# Antibody Fv designs against an Actinomycetes HTH araC/xylS-type domain-containing protein

Target sequence: MQLAFRRHLDLTPMAYLRQVRLGRAHEDLLAGGGPVTSVAHRWGYAHAGRFAVDYRRAYGVPPSETLRKNT

Starting Fv, with each chain numbered sequentially: VH: QVQLVESGGGLVKPGGSLRLSCAASGFTFSLYLMTWIRQAPGQGLEWVSYINLGSTTIYYADSVKGRFTISRDNAKNSLFLQMNSLRVEDTAVYYCARYRIVYSMDVWGQGTTVTVSS VL: DIQMTQSPSSLSASVGDRVTITCRASQSIISILNWYQQKPGKAPKLLIYAASSLQSGVPSRFSGSGSGTDFTLTISSLQPEDFATYYCQQSILGTPWTFGQGTRLEIK

A model of the two together, with the target as the first chain:
């Protein structure tokens, strides 16, 4: 059940939209466009914590690490 | 400027192994998702594998699952592809590329040739 | 897996012609669709990303359009250096990435 459910979520319109939002956020962080909370709000996250969870799941690092390393 | 350089290709017999390397320069390697793409002689492009920034999400094409392993060393600006149990159909030029998320593979290496032949 | 089908497989055209190449996805990929150009013996080069965004340094005669499942690459006035093979590709994270089979463009 979990594997079938996960495969379904990977193909849903919401998963695609999340990829777009997170990718736009990643590009903002690469450009030095912090702070992390501002980037999260720009791309539709009410809370930086949820943004950080989604970002880390997709990219394997926290968004603050992407911002810090781009100096 | 921004550059990716593949190495480690060669001639190997079926069942053999090779390890490909991709050296990055001119950009902050650890900030990019990385990918391997291959192209058999006279054929189209085939995606092989990608790995995210922190190596926590890794995907493989079905044709290579269980035989190939992608990895990265962010401190050394290097991407790797360990290829085991090689088959004749793995014969190709192997490219590494960096991926700008949502966008695309905007930087490619020159490729390294793998030939699997008896 | 998301299958990507290009049309045509090959095409001959004259310098100055308007050229259109199409790409169809087996399911919606929204706008996560890229176009690459590859010349013989060279690595592919990104032309268009996110369906319609022109990559830096790519001539403005190249344009992309479409969303969902149907996408088009257009060259508005073909030049001799545009002889190449063109590939579409979807890059949905969390799924296997797939390329179209390619379109070989030959200049008459």
């Amino acid at each position: 059940m979990q594997l079938a459910f996960r495969r379904h979520l990977d193909l849903t319109p919401m998963a695609y939209l999340r990829q777009v939002r997170l990718g736009r956020a990643h590009e903002d962080l690469l450009a030095g466009g912090g702070p992390v909370t501002s980037v999260a709000h720009r791309w539709g996250y009410a809370h930086a914590g949820r943004f950080a969870v989604d970002y880390r799941r997709a990219y394997g690092v926290p968004p603050s690490e992407t911002l810090r390393k781009n100096t | 400027q921004v550059q990716l350089v593949e190495s480690g290709g060669g001639l190997v017999k079926p069942g053999g192994s090779l390890r490909l390397s991709c050296a990055a320069s001119g950009f902050t390697f650890s900030l990019y998702l990385m990918t391997w793409i291959r192209q058999a002689p006279g054929q189209g492009l085939e995606w092989v594998s990608y790995i995210n920034l922190g190596s926590t999400t890794i995907y493989y094409a079905d044709s290579v699952k269980g035989r190939f392993t992608i990895s990265r060393d962010n401190a050394k600006n290097s991407l790797f592809l360990q290829m085991n149990s090689l088959r004749v159909e793995d014969t190709a030029v192997y490219y590494c590329a960096r991926y700008r998320i949502v966008y695309s593979m905007d930087v490619w290496g020159q490729g390294t040739t793998v030939t699997v032949s008896s | 897996d998301i299958q990507m089908t290009q049309s045509p497989s090959s095409l001959s055209a004259s310098v100055g012609d308007r050229v259109t190449i199409t790409c169809r996805a087996s399911q919606s990929i929204i706008s996560i669709l890229n176009w690459y150009q590859q010349k013989p013996g060279k690595a592919p080069k990104l032309l268009i990303y996110a369906a319609s965004s022109l990559q830096s340094g790519v001539p403005s005669r190249f344009s992309g359009s479409g969303s969902g499942t149907d996408f088009t690459l257009t060259i508005s006035s073909l030049q001799p250096e545009d002889f190449a093979t063109y590939y579409c590709q979807q890059s949905i994270l969390g799924t296997p990435w797939t390329f179209g089979q390619g379109t070989r463009l030959e200049i008459k």

All structures and binding outcomes here were computed from models of the complex, not measured.

## 1. Heavy R100P

Modeling suggested that heavy R100P greatly loosened binding relative to the starting design, which remained the reference. Arg100, in CDR-H3, had formed a salt bridge with target Glu27. The mutant could not be placed reliably, but proline lacks that charge and restricts the backbone, and either could have hurt.

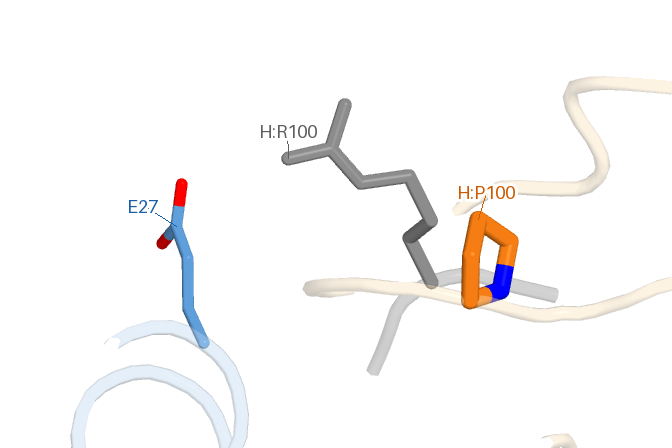
Heavy R100P beside target Glu27, with the old side chain gray, the new one orange and target residues blue. The close-ups each come from a single predicted structure, whose polar contacts are dashed; the text follows the consensus of the predictions, so the two can differ.

## 2. Heavy R100N/light I30S

Introducing heavy R100N/light I30S brought a predicted decline in binding. Neutral asparagine could not reproduce the salt bridge to target Glu27, and serine removed the CDR-L1 hydrophobic group that had rested against target Tyr16. The pose was uncertain, and the two effects could not be separated.

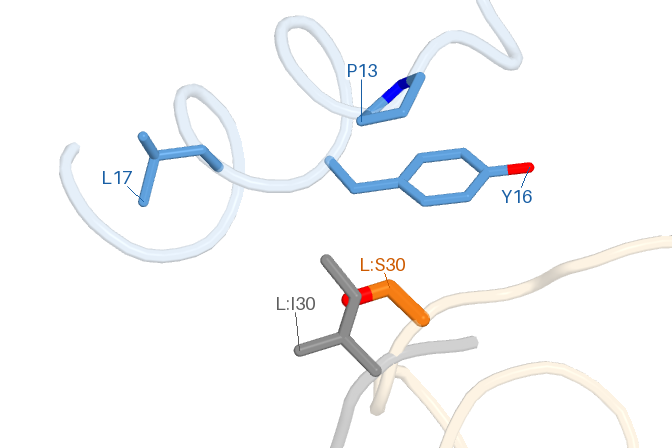
Light I30S with target Pro13, Tyr16 and Leu17.

## 3. Light I92V

Light I92V gave a large predicted affinity gain and became the reference. In CDR-L3, Ile92 had lain against target Tyr16, whereas Val92 met target Leu11. Light Ile30 and Ile32 also gained contact with Leu11, so the benefit plausibly came from a hydrophobic cluster forming around that loop residue.

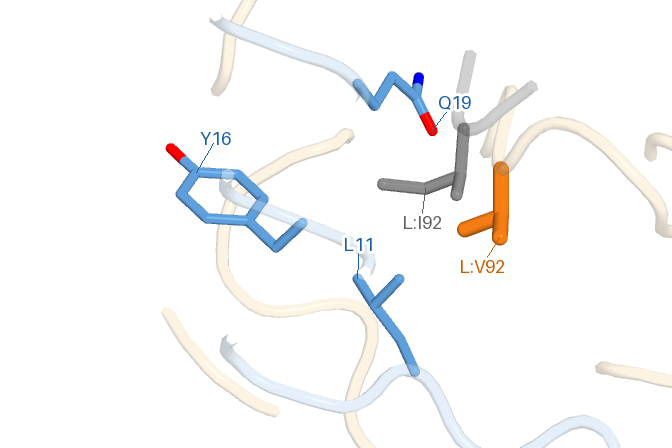
Light I92V with target Leu11, Tyr16 and Gln19.

## 4. Heavy L53T/light I32M

Against the reference, heavy L53T/light I32M lost heavily on predicted affinity. In CDR-H2, Thr53 kept its hold on target Tyr59 and added a hydrogen bond to that backbone, but gave up leucine's contact with target Val61. Light Met32 retained target Tyr16 but lost Leu11.

Elsewhere, heavy Tyr59 reached target Phe5, while hydrogen bonds from heavy Thr57 to target Arg57 and light Leu93 to target Gln19 disappeared. Poorer hydrophobic fit at either edited site may have contributed.

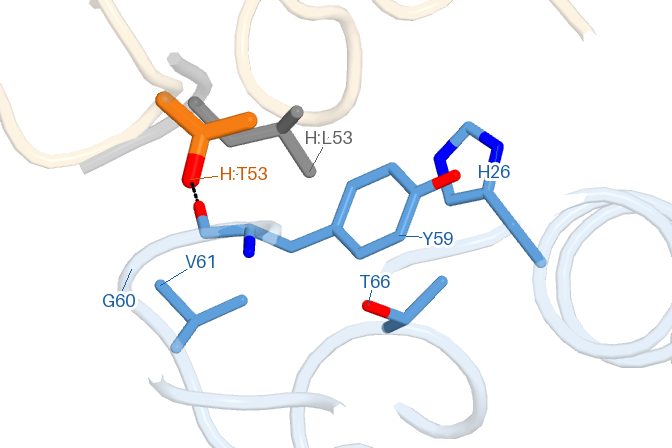
Heavy L53T with target His26, Tyr59, Gly60, Val61 and Thr66.

## 5. Heavy S104G/light I30F

The model indicated that heavy S104G/light I30F tightened binding greatly, and this mutant became the reference. Phe30 kept isoleucine's contacts with target Leu11 and Tyr16 and extended to Thr12 and Pro13, although light Ile32 lost Leu11. Heavy position 104 made no lasting contact before or after. The ring may have covered more surface, or glycine may have eased the CDR-H3 conformation; neither edit was tested alone.

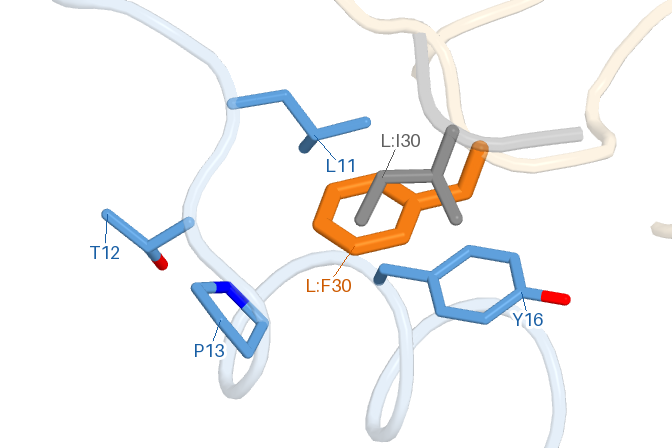
Light I30F with target Leu11, Thr12, Pro13 and Tyr16.

## 6. Heavy Y99H/light T95L

With heavy Y99H/light T95L came a predicted drop in binding. Heavy Tyr99 had only grazed target Gln19, and neither new side chain engaged the target steadily. Light Gln27 lost its contact with target Asp10, but the contacts did not clearly explain the decline.

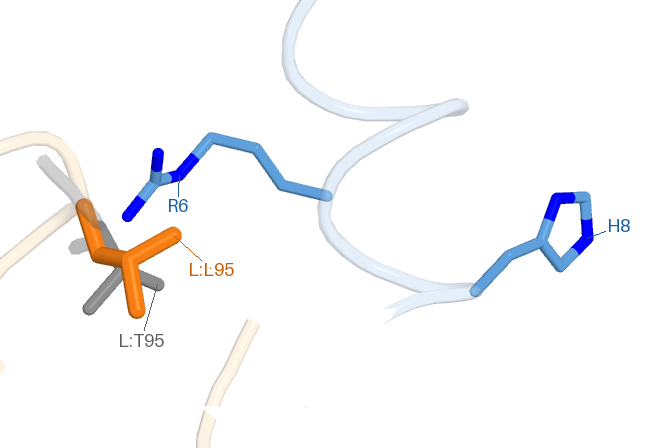
Light T95L with target Arg6 and His8.

## 7. Heavy Y99F/light F30Y

Heavy Y99F/light F30Y yielded roughly equal predicted affinity, so the reference stood. Tyr30 preserved the ring's contacts and added a hydrogen bond to the target Leu11 backbone, perhaps only replacing one with water. Phe99 lost the faint touch on target Gln19. Light Gln27 again left target Asp10, making that loss a poor explanation for the preceding result.

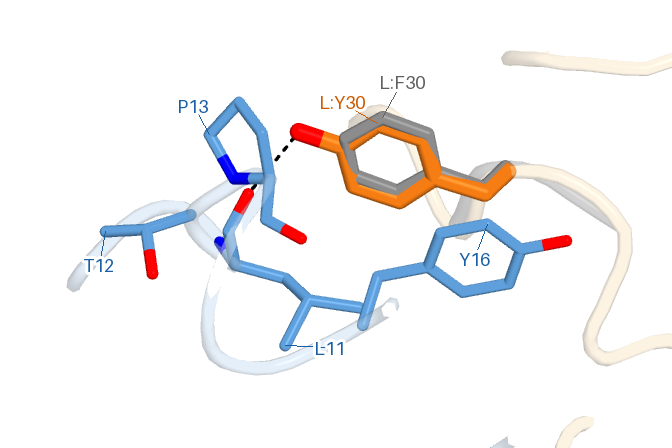
Light F30Y with target Leu11, Thr12, Pro13 and Tyr16.

## 8. Light V92F

Light V92F about tied the reference on predicted affinity and was not kept. Phe92 retained target Leu11 and added Ala15 and Tyr16. Light Asp1 gained a salt bridge and backbone hydrogen bond with target Arg7, and light Ile2 met target Leu9, while light Gln27 lost target Asp10. Since valine and phenylalanine both reached Leu11, that contact seemed more important than size.

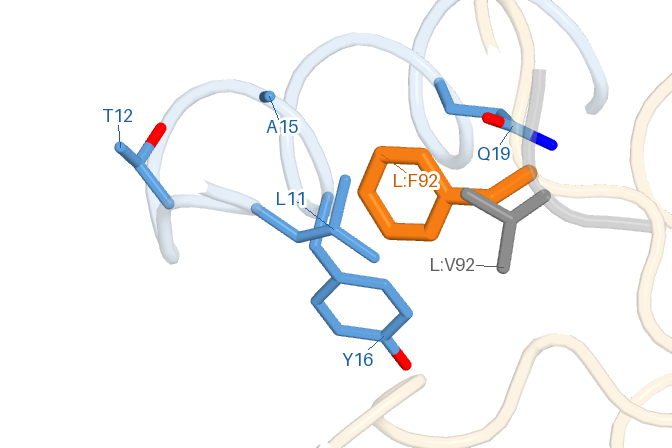
Light V92F with target Leu11, Thr12, Ala15, Tyr16 and Gln19.

## 9. Heavy I101H/light S31N

In the modeled complex, heavy I101H/light S31N weakened binding sharply. Heavy Ile101 had fitted against target Gln19, Gly23 and Tyr59; histidine lost Gln19 and hydrogen-bonded to Tyr59. Light Asn31 turned a marginal contact with target Tyr16 into packing and a hydrogen bond. Burying a polar ring against the helix at Gly23 may have been costly, though that edit was not isolated.

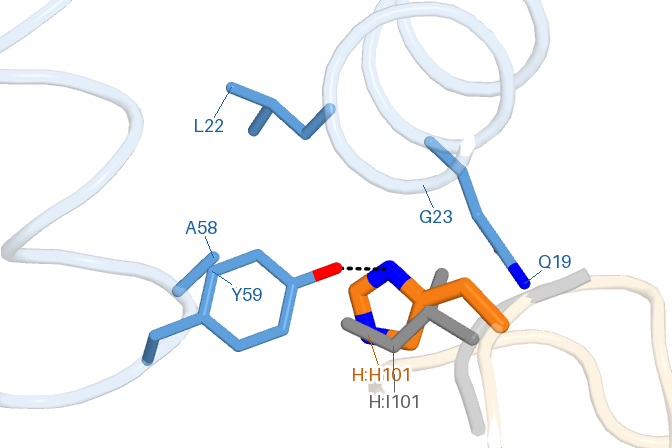
Heavy I101H with target Gln19, Leu22, Gly23, Ala58 and Tyr59.

## 10. Heavy Y99F

Making heavy Y99F alone produced no real shift in predicted binding. Removing the hydroxyl ended the glancing contact with target Gln19, which therefore appeared dispensable. This also suggested that light F30Y had been near neutral in mutant 7.

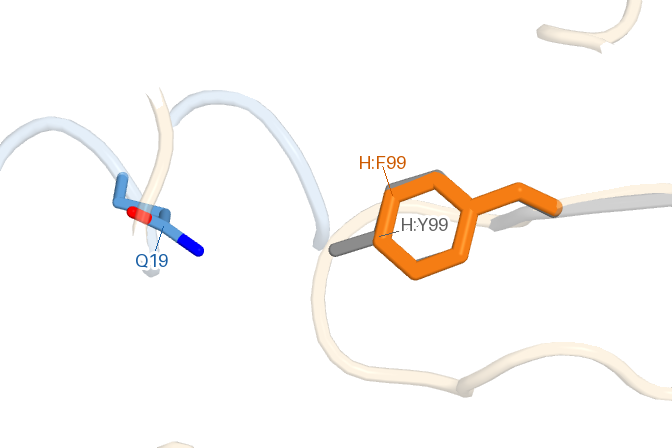
Heavy Y99F beside target Gln19.

## 11. Light F30K/S91H

Light F30K/S91H left predicted affinity near parity. Lys30 kept target Leu11 and Tyr16, presumably through its aliphatic stem, but lost Thr12 and Pro13. His91 preserved serine's backbone hydrogen bond to target Gln19.

Heavy Val102 moved from target Val20 toward Arg24 and Glu27, heavy Tyr103 lost its hydrogen bond to Arg24, and light Gln27 gained one to the target Leu9 backbone. In this combination, a ring at light 30 appeared optional.

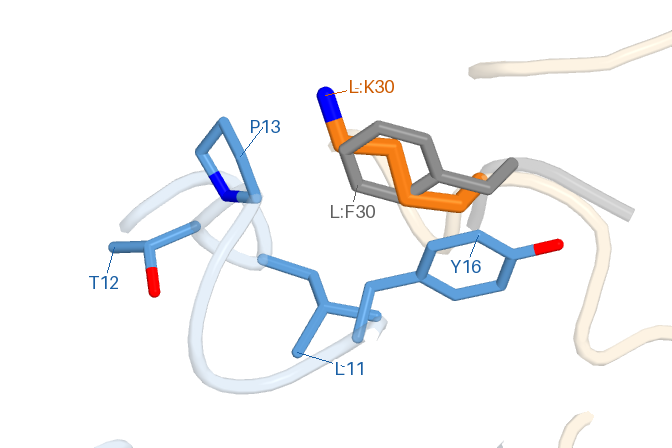
Light F30K with target Leu11, Thr12, Pro13 and Tyr16.

## 12. Heavy S30L

Heavy S30L was predicted to draw about level with the reference. In CDR-H1, serine had just brushed target Lys69, while leucine settled against it. Covering a flexible, probably exposed lysine seemed to offer little.

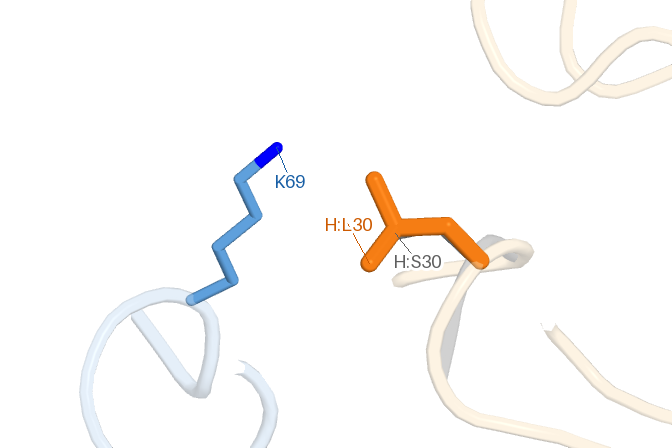
Heavy S30L beside target Lys69.

## 13. Light L93T

Modeling suggested that light L93T left binding essentially unchanged. Thr93 kept the backbone hydrogen bond to target Gln19 and exchanged leucine's packing for an additional hydrogen bond, apparently an even trade. New contacts from heavy Trp47 to target Phe5, and from heavy Thr57 and Ile58 to target Leu3, brought no net benefit.

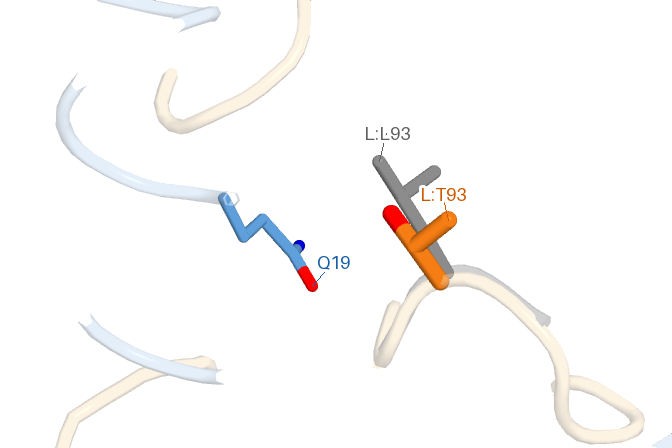
Light L93T beside target Gln19.

## 14. Light S91G/L93I

Introducing light S91G/L93I gave little change in expected binding. Both positions still hydrogen-bonded to target Gln19 through their backbones, which likely explained the tolerance, and Ile93 packed against it as leucine had. Heavy Thr57 lost its bond to the target Arg57 backbone without evident cost.

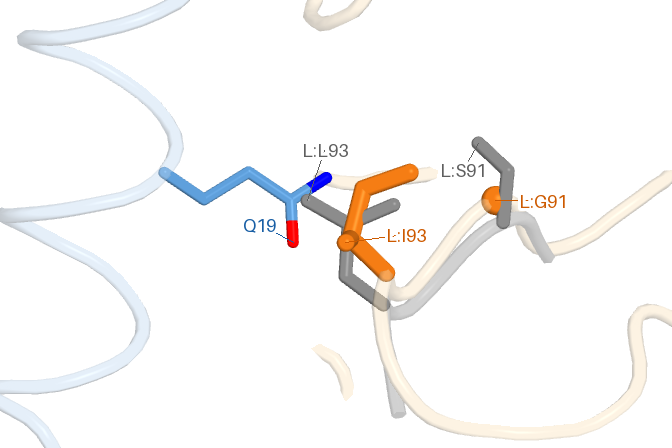
Light S91G/L93I beside target Gln19.

## 15. Light I29V/T95E

Light I29V/T95E roughly matched the reference in predicted affinity and was not adopted. Val29 only skimmed target Leu11, as isoleucine had, and Glu95 came marginally within reach of target His8 and Leu9. Heavy Tyr32 gained target His26 and light Ile32 gained target Gln19, but both edited sites stayed peripheral.

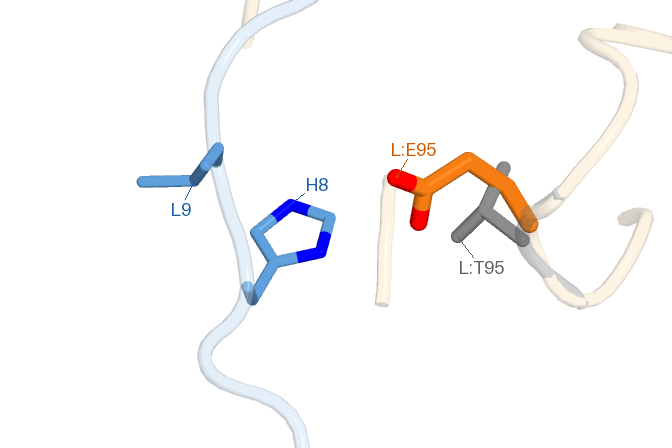
Light T95E with target His8 and Leu9.

## The resulting design

Mutant 5 was the best overall, carrying heavy S104G and light I30F/I92V. It was predicted to bind far better than the start, with a confidently modeled interface.

Final sequence: VH: QVQLVESGGGLVKPGGSLRLSCAASGFTFSLYLMTWIRQAPGQGLEWVSYINLGSTTIYYADSVKGRFTISRDNAKNSLFLQMNSLRVEDTAVYYCARYRIVYGMDVWGQGTTVTVSS VL: DIQMTQSPSSLSASVGDRVTITCRASQSIFSILNWYQQKPGKAPKLLIYAASSLQSGVPSRFSGSGSGTDFTLTISSLQPEDFATYYCQQSVLGTPWTFGQGTRLEIK

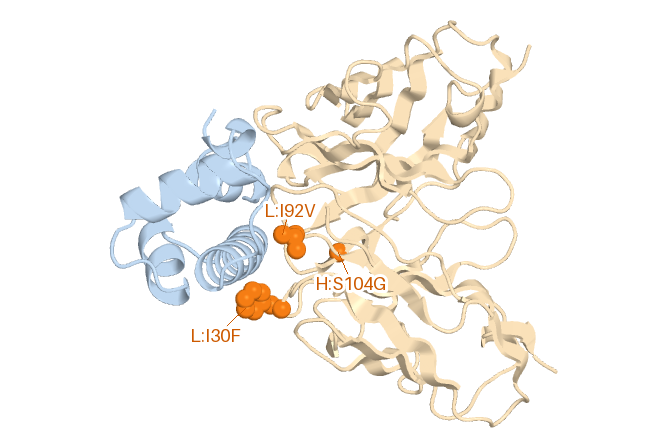
The final complex, with the target pale blue, the binder pale orange and side chains that differ from the start as orange spheres.

## What the target wants

The predictions favored hydrophobic cover for target Leu11 and Tyr16, supplied by light Phe30, Ile32 and Val92. Light 92 took valine or phenylalanine, and light 30 tolerated tyrosine or, in a paired edit, lysine. Target Gln19 was held by the backbone of light 91 and 93, leaving freedom in those side chains.

On the heavy chain, the models favored arginine at 100 opposite target Glu27, and aliphatic residues at 101 against target Gly23 and Tyr59 and at 53 against target Tyr59 and Val61. Gly104 is worth keeping, though its own contribution was unresolved. Heavy Leu31, Asn52, Val102 and Tyr103 also carried the interface but were never varied.

The predictions argued against removing the charge at heavy 100 and against polar replacements at heavy 53, 99 or 101, with the caution that most of this evidence came from paired edits. Extra hydrogen bonds and peripheral contacts did not by themselves improve predicted binding.